The target is antibiotic biosynthesis monooxygenase from a Hydrogenedentes bacterium.

Target sequence: MISVIAKIPLQEGKADEFTEAFKEVAKGVATEEGNFLYSLNFSKKEPDLAVIMERYQDKEALGVHSESDHYKAFGPRIKDLVAGPPEVVIMKEIIVA

Starting minibinder sequence: MSDEELDELKRRFDERLEEREDPNKRLAGYALTILEIAASAGGVSEEEAFDTGFNAYEQILDA

Structure prediction before any mutation:
């Protein structure tokens, strides 16, 4: 399986707007048979840093996600909310408890 | 960044992708979306947006 952590710096005060966009893409992701996790996270220390955690069966499943209409709609919804380059880490899952 | 500048950056990304042994269009699409998100932020250079996207692509291949 493949794990993804995407850290997206947001403009100050944009977390609620980002969350609304995420709710919409997450509805679509819930239909992806190859997705096993799609969560949005904020910490109190970094209220403007969106952290998305994702899990996919394999690279093919990630490819299906990338071509989905719901994912393609997500980018335009958030483009005006972003404050800096995303930090994206993509990893092979070695052990899952 | 202007639409023309973004289109040129995507073209450079596609050229860099074709230099790889086994390019994958779907996975390239994921990386291009990340590139576009980075490019939409104020103060992000073309090089920084390109590297953000292409580093994501390389990580997918290595995963």
């Amino acid at each position: 399986m493949i794990s993804v952590i995407a850290k997206i710096p947001l403009q100050e005060g944009k977390a609620d707007e980002f969350t609304e966009a995420f709710k919409e893409v997450a509805k679509g992701v819930a239909t992806e048979e190859g997705n096993f996790l799609y969560s949005l996270n904020f910490s109190k220390k970094e209220p403007d840093l969106a952290v998305i955690m994702e899990r996919y069966q394999d690279k093919e499943a990630l490819g299906v996600h990338s071509e989905s209409d719901h994912y393609k709609a997500f980018g335009p919804r958030i483009k005006d909310l972003v404050a800096g380059p995303p930090e994206v880490v993509i990893m092979k899952e070695i052990i899952v408890a | 960044m202007s639409d023309e500048e973004l289109d040129e950056l995507k073209r450079r990304f596609d050229e860099r992708l074709e230099e790889r042994e086994d390019p994958n269009k779907r996975l390239a699409g994921y990386a291009l979306t990340i590139l576009e998100i980075a490019a939409s932020a104020g103060g992000v250079s073309e090089e920084e947006a390109f590297d953000t996207g292409f580093n994501a692509y390389e990580q997918i291949l290595d995963a």

All structures here are computer models, so every effect on binding is predicted rather than measured.

Q: What do Glu48→Arg, Ala56→Glu and Ile60→Val do to the starting binder?

A: All sit in helix 3. Glu48 grazes target Pro85 and Ala56 grazes target Ile90, while Ile60 rests against target Leu62 and Ile90 and hydrogen-bonds through its backbone to target Lys59. The mutant ranks far lower, leaving the starting design as the current lead. It cannot be placed reliably on the target, so any explanation is tentative, but a new charge and a shorter side chain may both suit the nonpolar patch around Ile90 poorly.

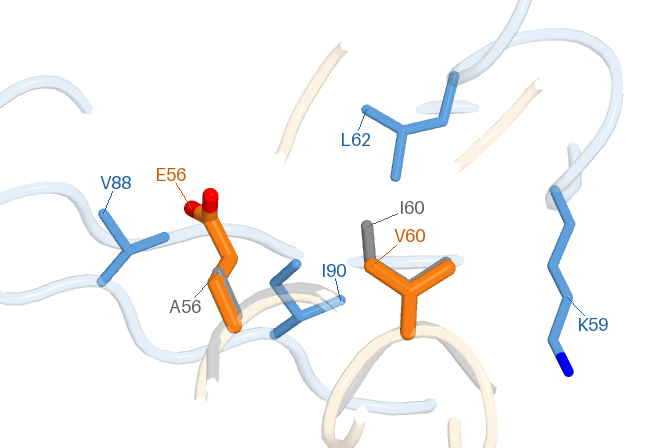
Ile60→Val and Ala56→Glu near target Lys59, Leu62, Val88 and Ile90, with old side chains gray, new ones orange and target residues blue. Here and below, any dashes link polar atoms that lie close in one sampled model; the text goes by what most predictions agree on, which may be fewer bonds.

Q: How does the binder respond to Arg26→Gln, Tyr30→Leu and Ala63→Tyr?

A: Loop residue Arg26 forms a salt bridge with target Glu67. Tyr30, in helix 2, lies against target Leu62, His65, Ser66 and Tyr71, and terminal Ala63 meets target Met91. The combination is predicted to impair binding and is dropped. Gln26 lacks the salt bridge and Leu30 misses His65. Tyr63 adds hydrogen bonds to the target backbone at Met91 and Lys92, apparently too little compensation.

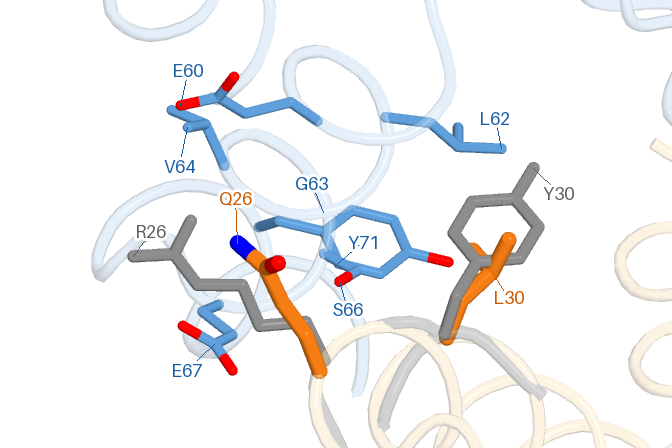
Tyr30→Leu and Arg26→Gln beside target Leu62, Ser66, Glu67 and Tyr71.

Q: What about Lys25→Pro, Thr33→Phe and Ser40→Ala?

A: Loop residue Lys25 has no stable target contact. In helix 2, Thr33 touches target Tyr71, and Ser40 hydrogen-bonds to the backbone of target Lys79. This mutant ranks higher and becomes the current lead. Phe33 spans target Tyr71, Phe74, Gly75 and Ile78, a largely nonpolar surface well suited to an aromatic ring. Ala40 still touches Lys79 without the hydrogen bond, and Pro25 stays off the target. The ring is the likeliest contributor, though its effect is not isolated.

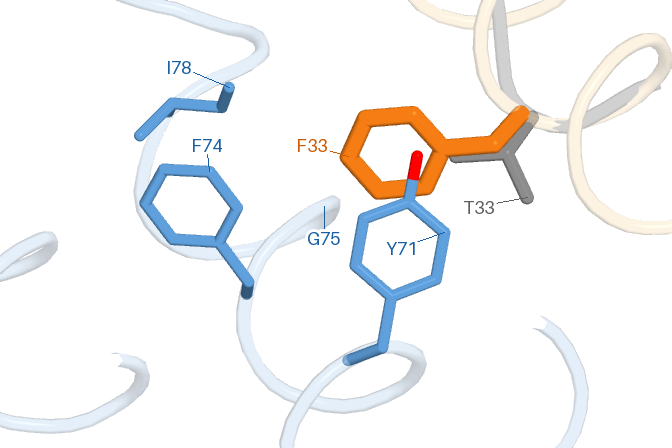
Thr33→Phe among target Tyr71, Phe74, Gly75 and Ile78.

Q: What follows from Phe33→Tyr with Gln59→Arg?

A: The binder's Phe33 covers the patch from target Tyr71 to Ile78, and its Gln59, in helix 3, hydrogen-bonds to the backbone of target Val88 and Ile90. The pair is predicted to weaken binding greatly and is discarded. The model settles on no dependable arrangement. A hydroxyl may be awkward in that patch, or arginine may fail to reproduce glutamine's bonds.

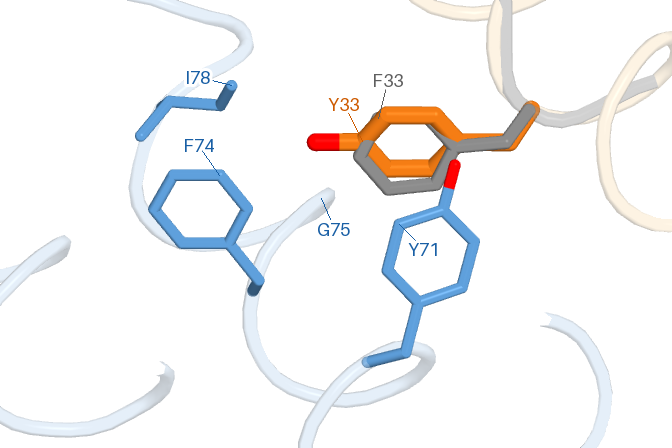
Phe33→Tyr beside target Tyr71, Phe74, Gly75 and Ile78.

Q: How do Ala40→Lys and Ala41→Lys fare?

A: The binder's Ala40 touches target Lys79, and Ala41, in the following loop, nestles against target Val82, Ala83 and Gly84. The mutant ranks far below the current lead, which stays. Lys40 only brushes Lys79, Lys41 retains just Val82, and binder Val44 loses target Gly84. Long, positive side chains probably fit badly against this close-lying loop and its neighboring lysine.

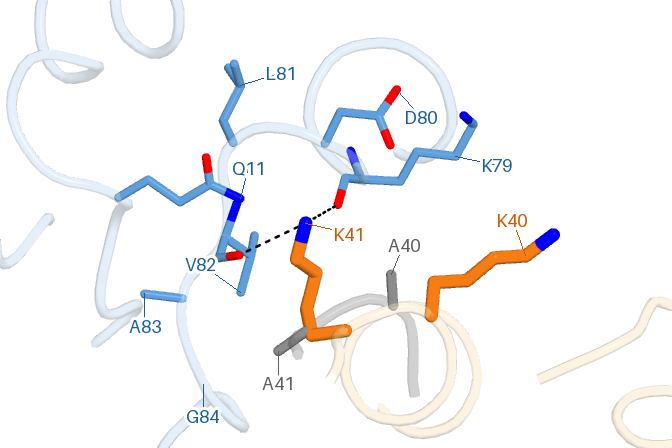
Ala41→Lys and Ala40→Lys near target Lys79, Val82, Ala83 and Gly84.

Q: What happens with Leu27→Met, Glu48→Asp and Gln59→Leu?

A: The binder's loop residue Leu27 touches target Lys59, Glu48 skims target Pro85, and Gln59 bonds to the target strand at Val88 and Ile90. Together the substitutions are predicted to impair binding severely, and none is kept. Met27 preserves its contact, while Asp48 has no lasting one. Leu59 touches Ile90, but its side chain cannot hydrogen-bond, plausibly the main cost.

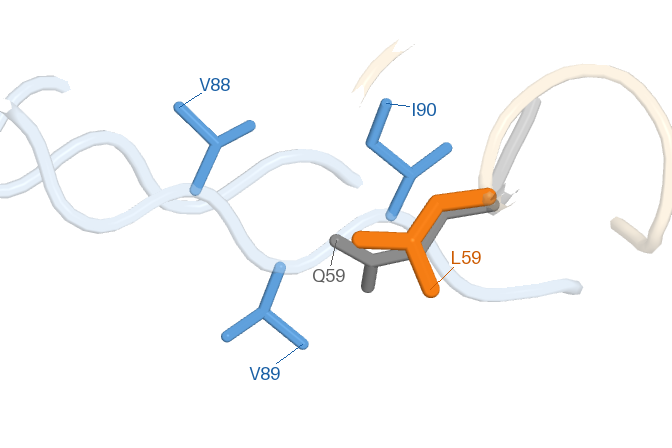
Gln59→Leu alongside target Val88, Val89 and Ile90.

Q: What is the effect of Tyr30→Leu, Phe33→Leu and Asp62→Asn?

A: In the current lead, Tyr30 hydrogen-bonds to target Glu54 and contacts target Leu62, His65 and Tyr71. Phe33 covers the adjacent patch, and Asp62, in helix 3, grazes target Lys59. The mutant ranks much lower and is set aside. Leu30 makes only glancing contacts, Leu33 keeps just Tyr71, and Asn62 has no steady partner. Leucine seems unable to cover the surface that the rings do.

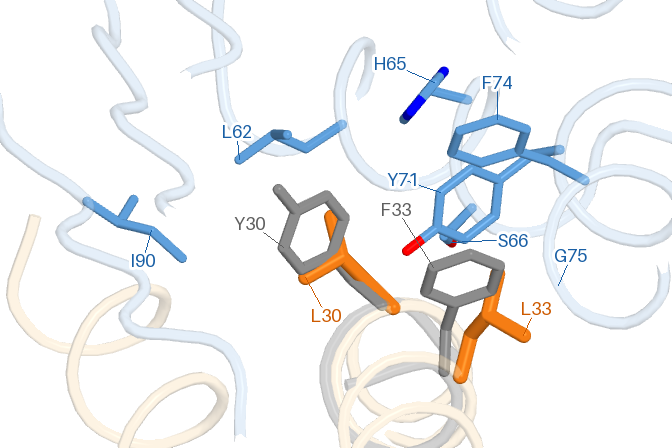
Tyr30→Leu and Phe33→Leu near target Leu62, His65, Tyr71 and Phe74.

Q: And Tyr30→Ser, Phe33→Trp and Ile34→Asp?

A: The binder's two rings flank target Tyr71, while Ile34, also in helix 2, rests on target Pro86 and Val88. These substitutions are predicted to weaken binding, so the current lead stands. Ser30 hydrogen-bonds to target Ser66 but gives up Glu54, Leu62 and His65. Trp33 additionally reaches target Ile8, while Asp34 hardly meets its nonpolar neighbors. Lost hydrophobic contact at positions 30 and 34 may outweigh the additions.

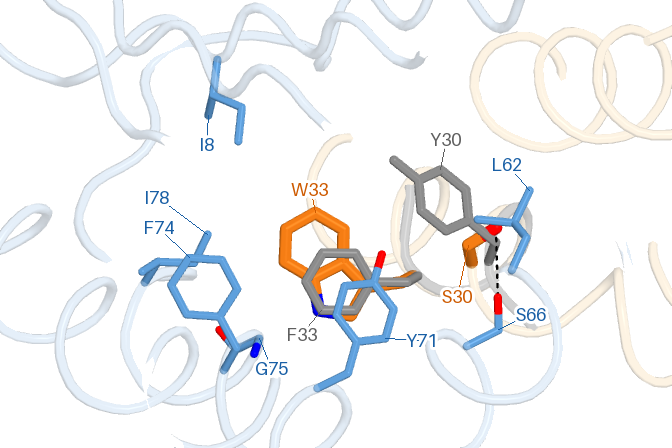
Tyr30→Ser and Phe33→Trp near target Ile8, Ser66, Tyr71 and Phe74.

Q: Where do Gly42→Pro and Ala56→Val leave the design?

A: The binder's loop residue Gly42 grazes target Ala83, and Ala56 grazes target Ile90. The pair is predicted to improve binding, and the mutant becomes the current lead. Pro42 settles against Ala83 and Val56 against target Val88. Both add nonpolar contact, and proline may also stiffen the loop. The gain comes even though binder Arg26 loses its salt bridge to target Glu67.

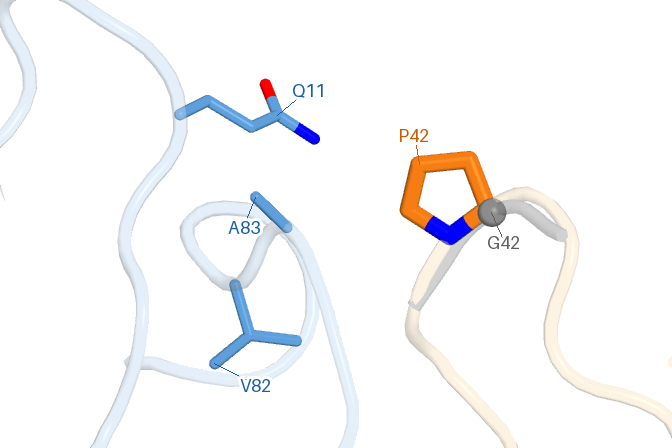
Gly42→Pro near target Gln11, Val82 and Ala83.

Q: What do Arg26→Gly and Tyr30→Phe change?

A: The binder's Arg26 now only skims target Gly63, while Tyr30 bonds to target Glu54 and lies against target Leu62, His65 and Tyr71. The ranking is essentially unchanged, and the current lead is retained. Gly26 still skims Gly63. Phe30 forfeits the hydrogen bond but adds target Val4, Ser66 and Ile90, suggesting that the ring matters more than its hydroxyl.

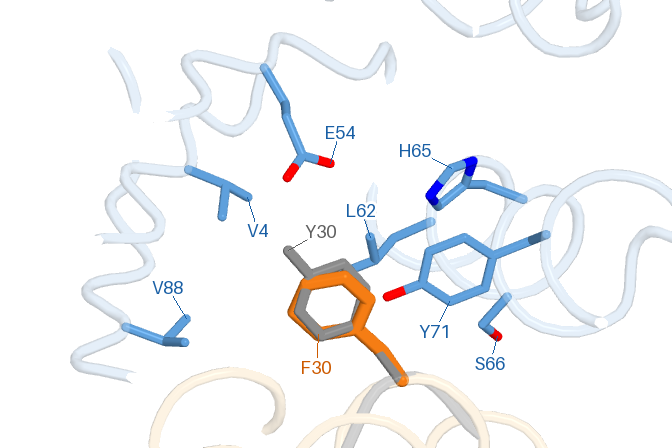
Tyr30→Phe among target Val4, Glu54, Leu62, His65 and Tyr71.

Q: What comes of Val44→Thr with Glu48→Lys?

A: The binder's loop residue Val44 touches target Gly84, and Glu48 brushes target Pro85. Predicted binding stays about level, and neither substitution is adopted. Thr44 makes only light contact, with Pro85, while Lys48 lies against that proline. A small loss and a small gain may cancel.

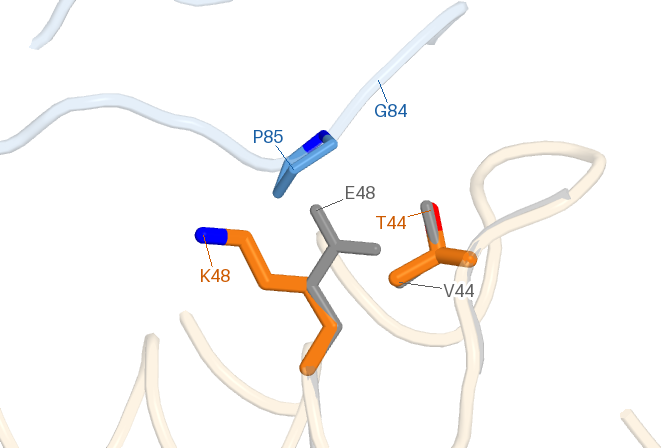
Val44→Thr and Glu48→Lys beside target Gly84 and Pro85.

Q: How does Phe33→Trp with Pro42→Met compare?

A: The binder's Phe33 contacts target Tyr71, Phe74 and Gly75, and Pro42 meets target Ala83. The mutant ranks lower and is not kept. Trp33 reaches target Ile78 and hydrogen-bonds to the Tyr71 backbone, and binder Arg26 regains its salt bridge, but Met42 only grazes Ala83. The contacts do not readily explain the decline; a looser loop or the bulkier ring could be responsible.

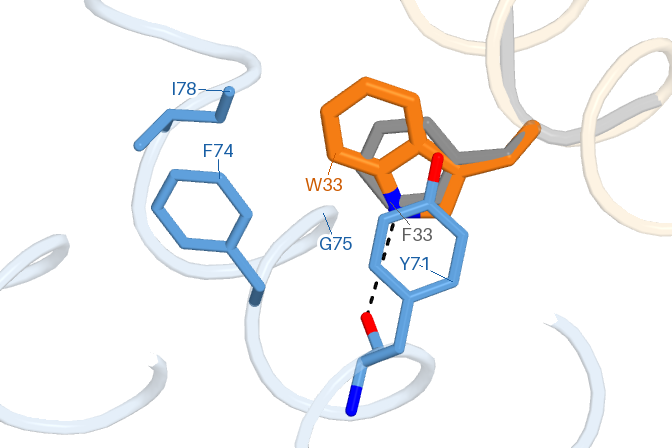
Phe33→Trp against target Tyr71, Phe74, Gly75 and Ile78.

Q: What results from Arg26→Glu, Ile37→Phe and Ala38→Val?

A: The binder's Arg26 skims target Gly63. In helix 2, Ile37 fits among target Ile78, Lys79, Val82 and Pro86, and Ala38 touches target Pro85. The set is predicted to weaken binding sharply, so the current lead remains. Glu26 has no stable contact, Phe37 loses Lys79, and Val38 shifts to Pro86. Binder Phe33 and Ile34 also lose target Phe74 and Pro86, respectively, suggesting that extra bulk disturbs how the helix sits.

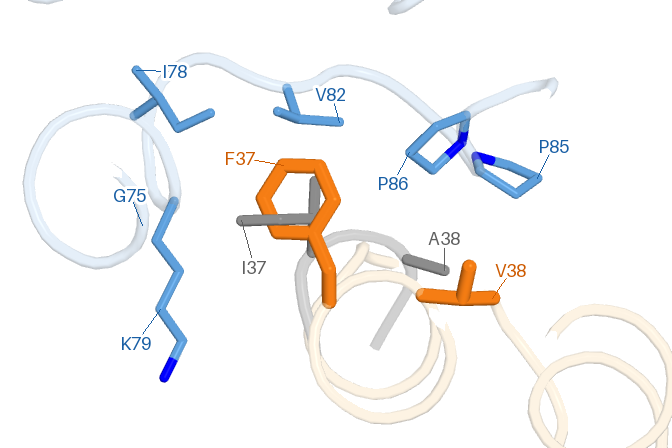
Ile37→Phe and Ala38→Val near target Ile78, Val82, Pro85 and Pro86.

Q: What about Arg26→Gly, Thr52→Ile and Leu61→Ile?

A: The binder's Arg26 brushes target Gly63. In helix 3, Thr52 lightly touches target Pro85 and Pro86, and the Leu61 backbone bonds to target Lys59. This combination is predicted to strengthen binding and becomes the current lead. Ile52 sits against Pro85, which binder Val44 now contacts too, while binder Ala38 moves to Pro86. Gly26 and Ile61 preserve the earlier contacts. Better nonpolar cover of Pro85 is a plausible reason, though the substitutions cannot be credited separately.

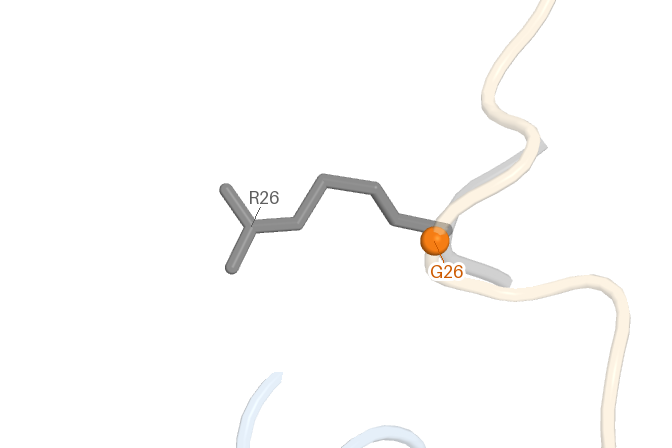
Arg26→Gly, with no target residue near enough to be drawn.

Q: How does the design take Tyr30→Ile, Phe33→Trp and Gln59→Ala?

A: The binder's Tyr30 and Phe33 flank target Tyr71, with Tyr30 bonded to target Glu54, and Gln59 bonds to the backbone of target Val88 and Ile90. The mutant ranks far lower and is discarded. Trp33 keeps phenylalanine's partners, but Ile30 loses target Glu54 and Leu62, and Ala59 merely touches Ile90. Binder Ile60 also loses target Lys59 and Leu62. The hold of both helices probably loosens.

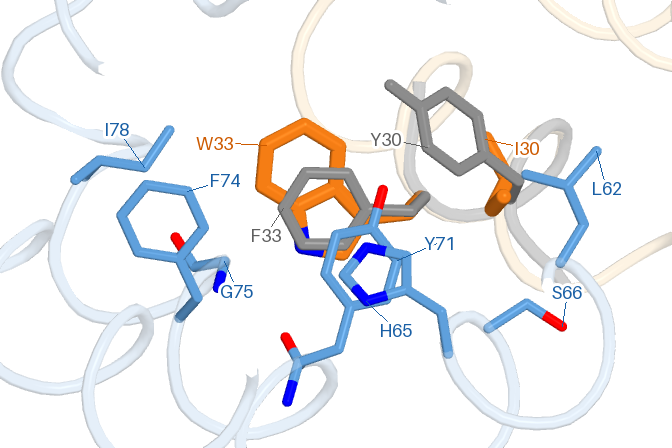
Tyr30→Ile and Phe33→Trp near target Leu62, His65, Tyr71 and Phe74.

Q: What do Ala38→Leu and Val44→Ile bring?

A: The binder's Ala38 touches target Pro86, and Val44 touches target Pro85. The pair is predicted to impair binding heavily and is not carried forward. Leu38 meets both prolines and Ile44 keeps Pro85, but binder Ile34 loses Pro86 and Ile52 loses Pro85. The larger side chains appear to crowd out their neighbors.

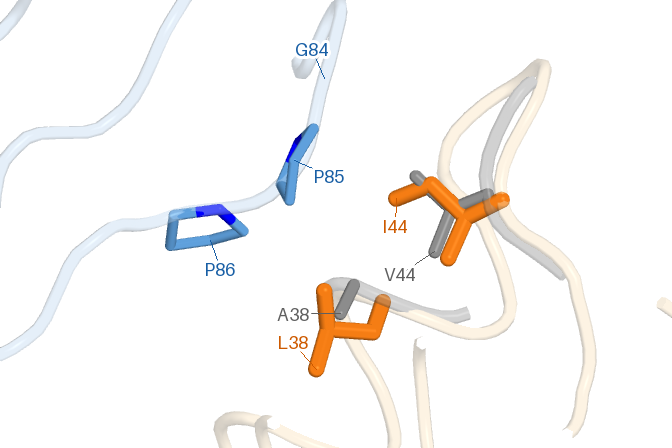
Val44→Ile and Ala38→Leu around target Gly84, Pro85 and Pro86.

Q: What happens with Asp3→Glu, Leu27→His and Ile37→Leu?

A: The binder's Asp3, in helix 1, has no steady target contact. Leu27 touches target Lys59, and Ile37 contacts target Ile78, Lys79, Val82 and Pro86. The mutant ranks about even with the current lead, which stays. Glu3 remains off the target, His27 adds a hydrogen bond to the Lys59 backbone, and Leu37 keeps its partners except Val82. Binder Ala63 loses its own bond to Lys59, so gains and losses may balance.

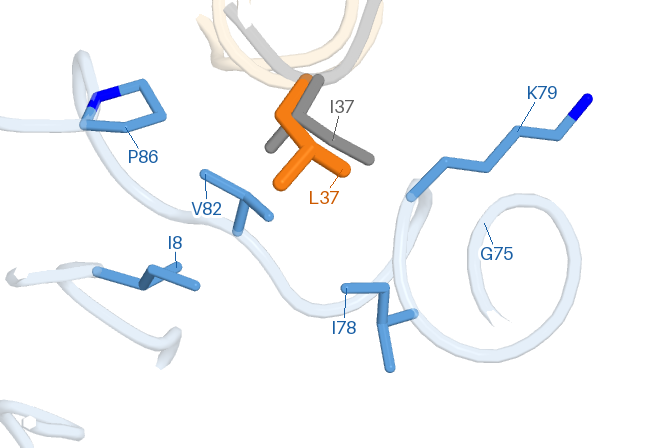
Ile37→Leu near target Ile78, Lys79, Val82 and Pro86.

The best design overall carries Lys25→Pro, Arg26→Gly, Thr33→Phe, Ser40→Ala, Gly42→Pro, Thr52→Ile, Ala56→Val and Leu61→Ile. It ranks far higher than the start, and its interface is modeled with confidence.

Final sequence: MSDEELDELKRRFDERLEEREDPNPGLAGYALFILEIAAAAPGVSEEEAFDIGFNVYEQIIDA

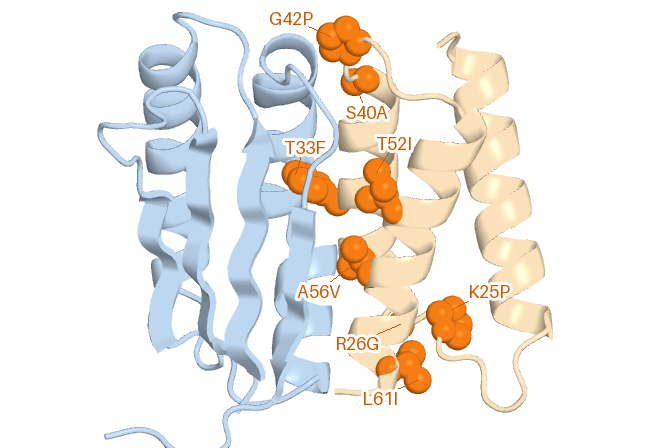
The final complex, with the target pale blue, the binder pale orange and side chains that differ from the start as orange spheres.

Q: What does this target want from a binder?

A: The predictions favor a closely fitted, mostly nonpolar face, although every substitution was assessed alongside others. Binder helix 2 does best with aromatic rings around target Tyr71: tyrosine or phenylalanine at position 30, and phenylalanine at 33. Binder Ile34 covers target Pro86 and Val88, and isoleucine or leucine at 37 suits the surface by target Ile78.

Along the target stretch from Lys79 to Pro86, the models favor alanine at binder positions 38, 40 and 41, proline at 42 and isoleucine at 52. Binder Val56 and Ile60 cover target Val88 and Ile90, while binder Gln59 hydrogen-bonds to that strand's backbone. The binder's C-terminal backbone bonds to target Lys59, and the salt bridge from binder position 26 appears dispensable.

The predictions argue against removing the ring at binder position 30, replacing Phe33 or Gln59, adding bulk at 37 and 38, or putting charges at 34, 40, 41 and 56. Extra contacts are not reliably helpful, especially when they displace those of neighboring residues.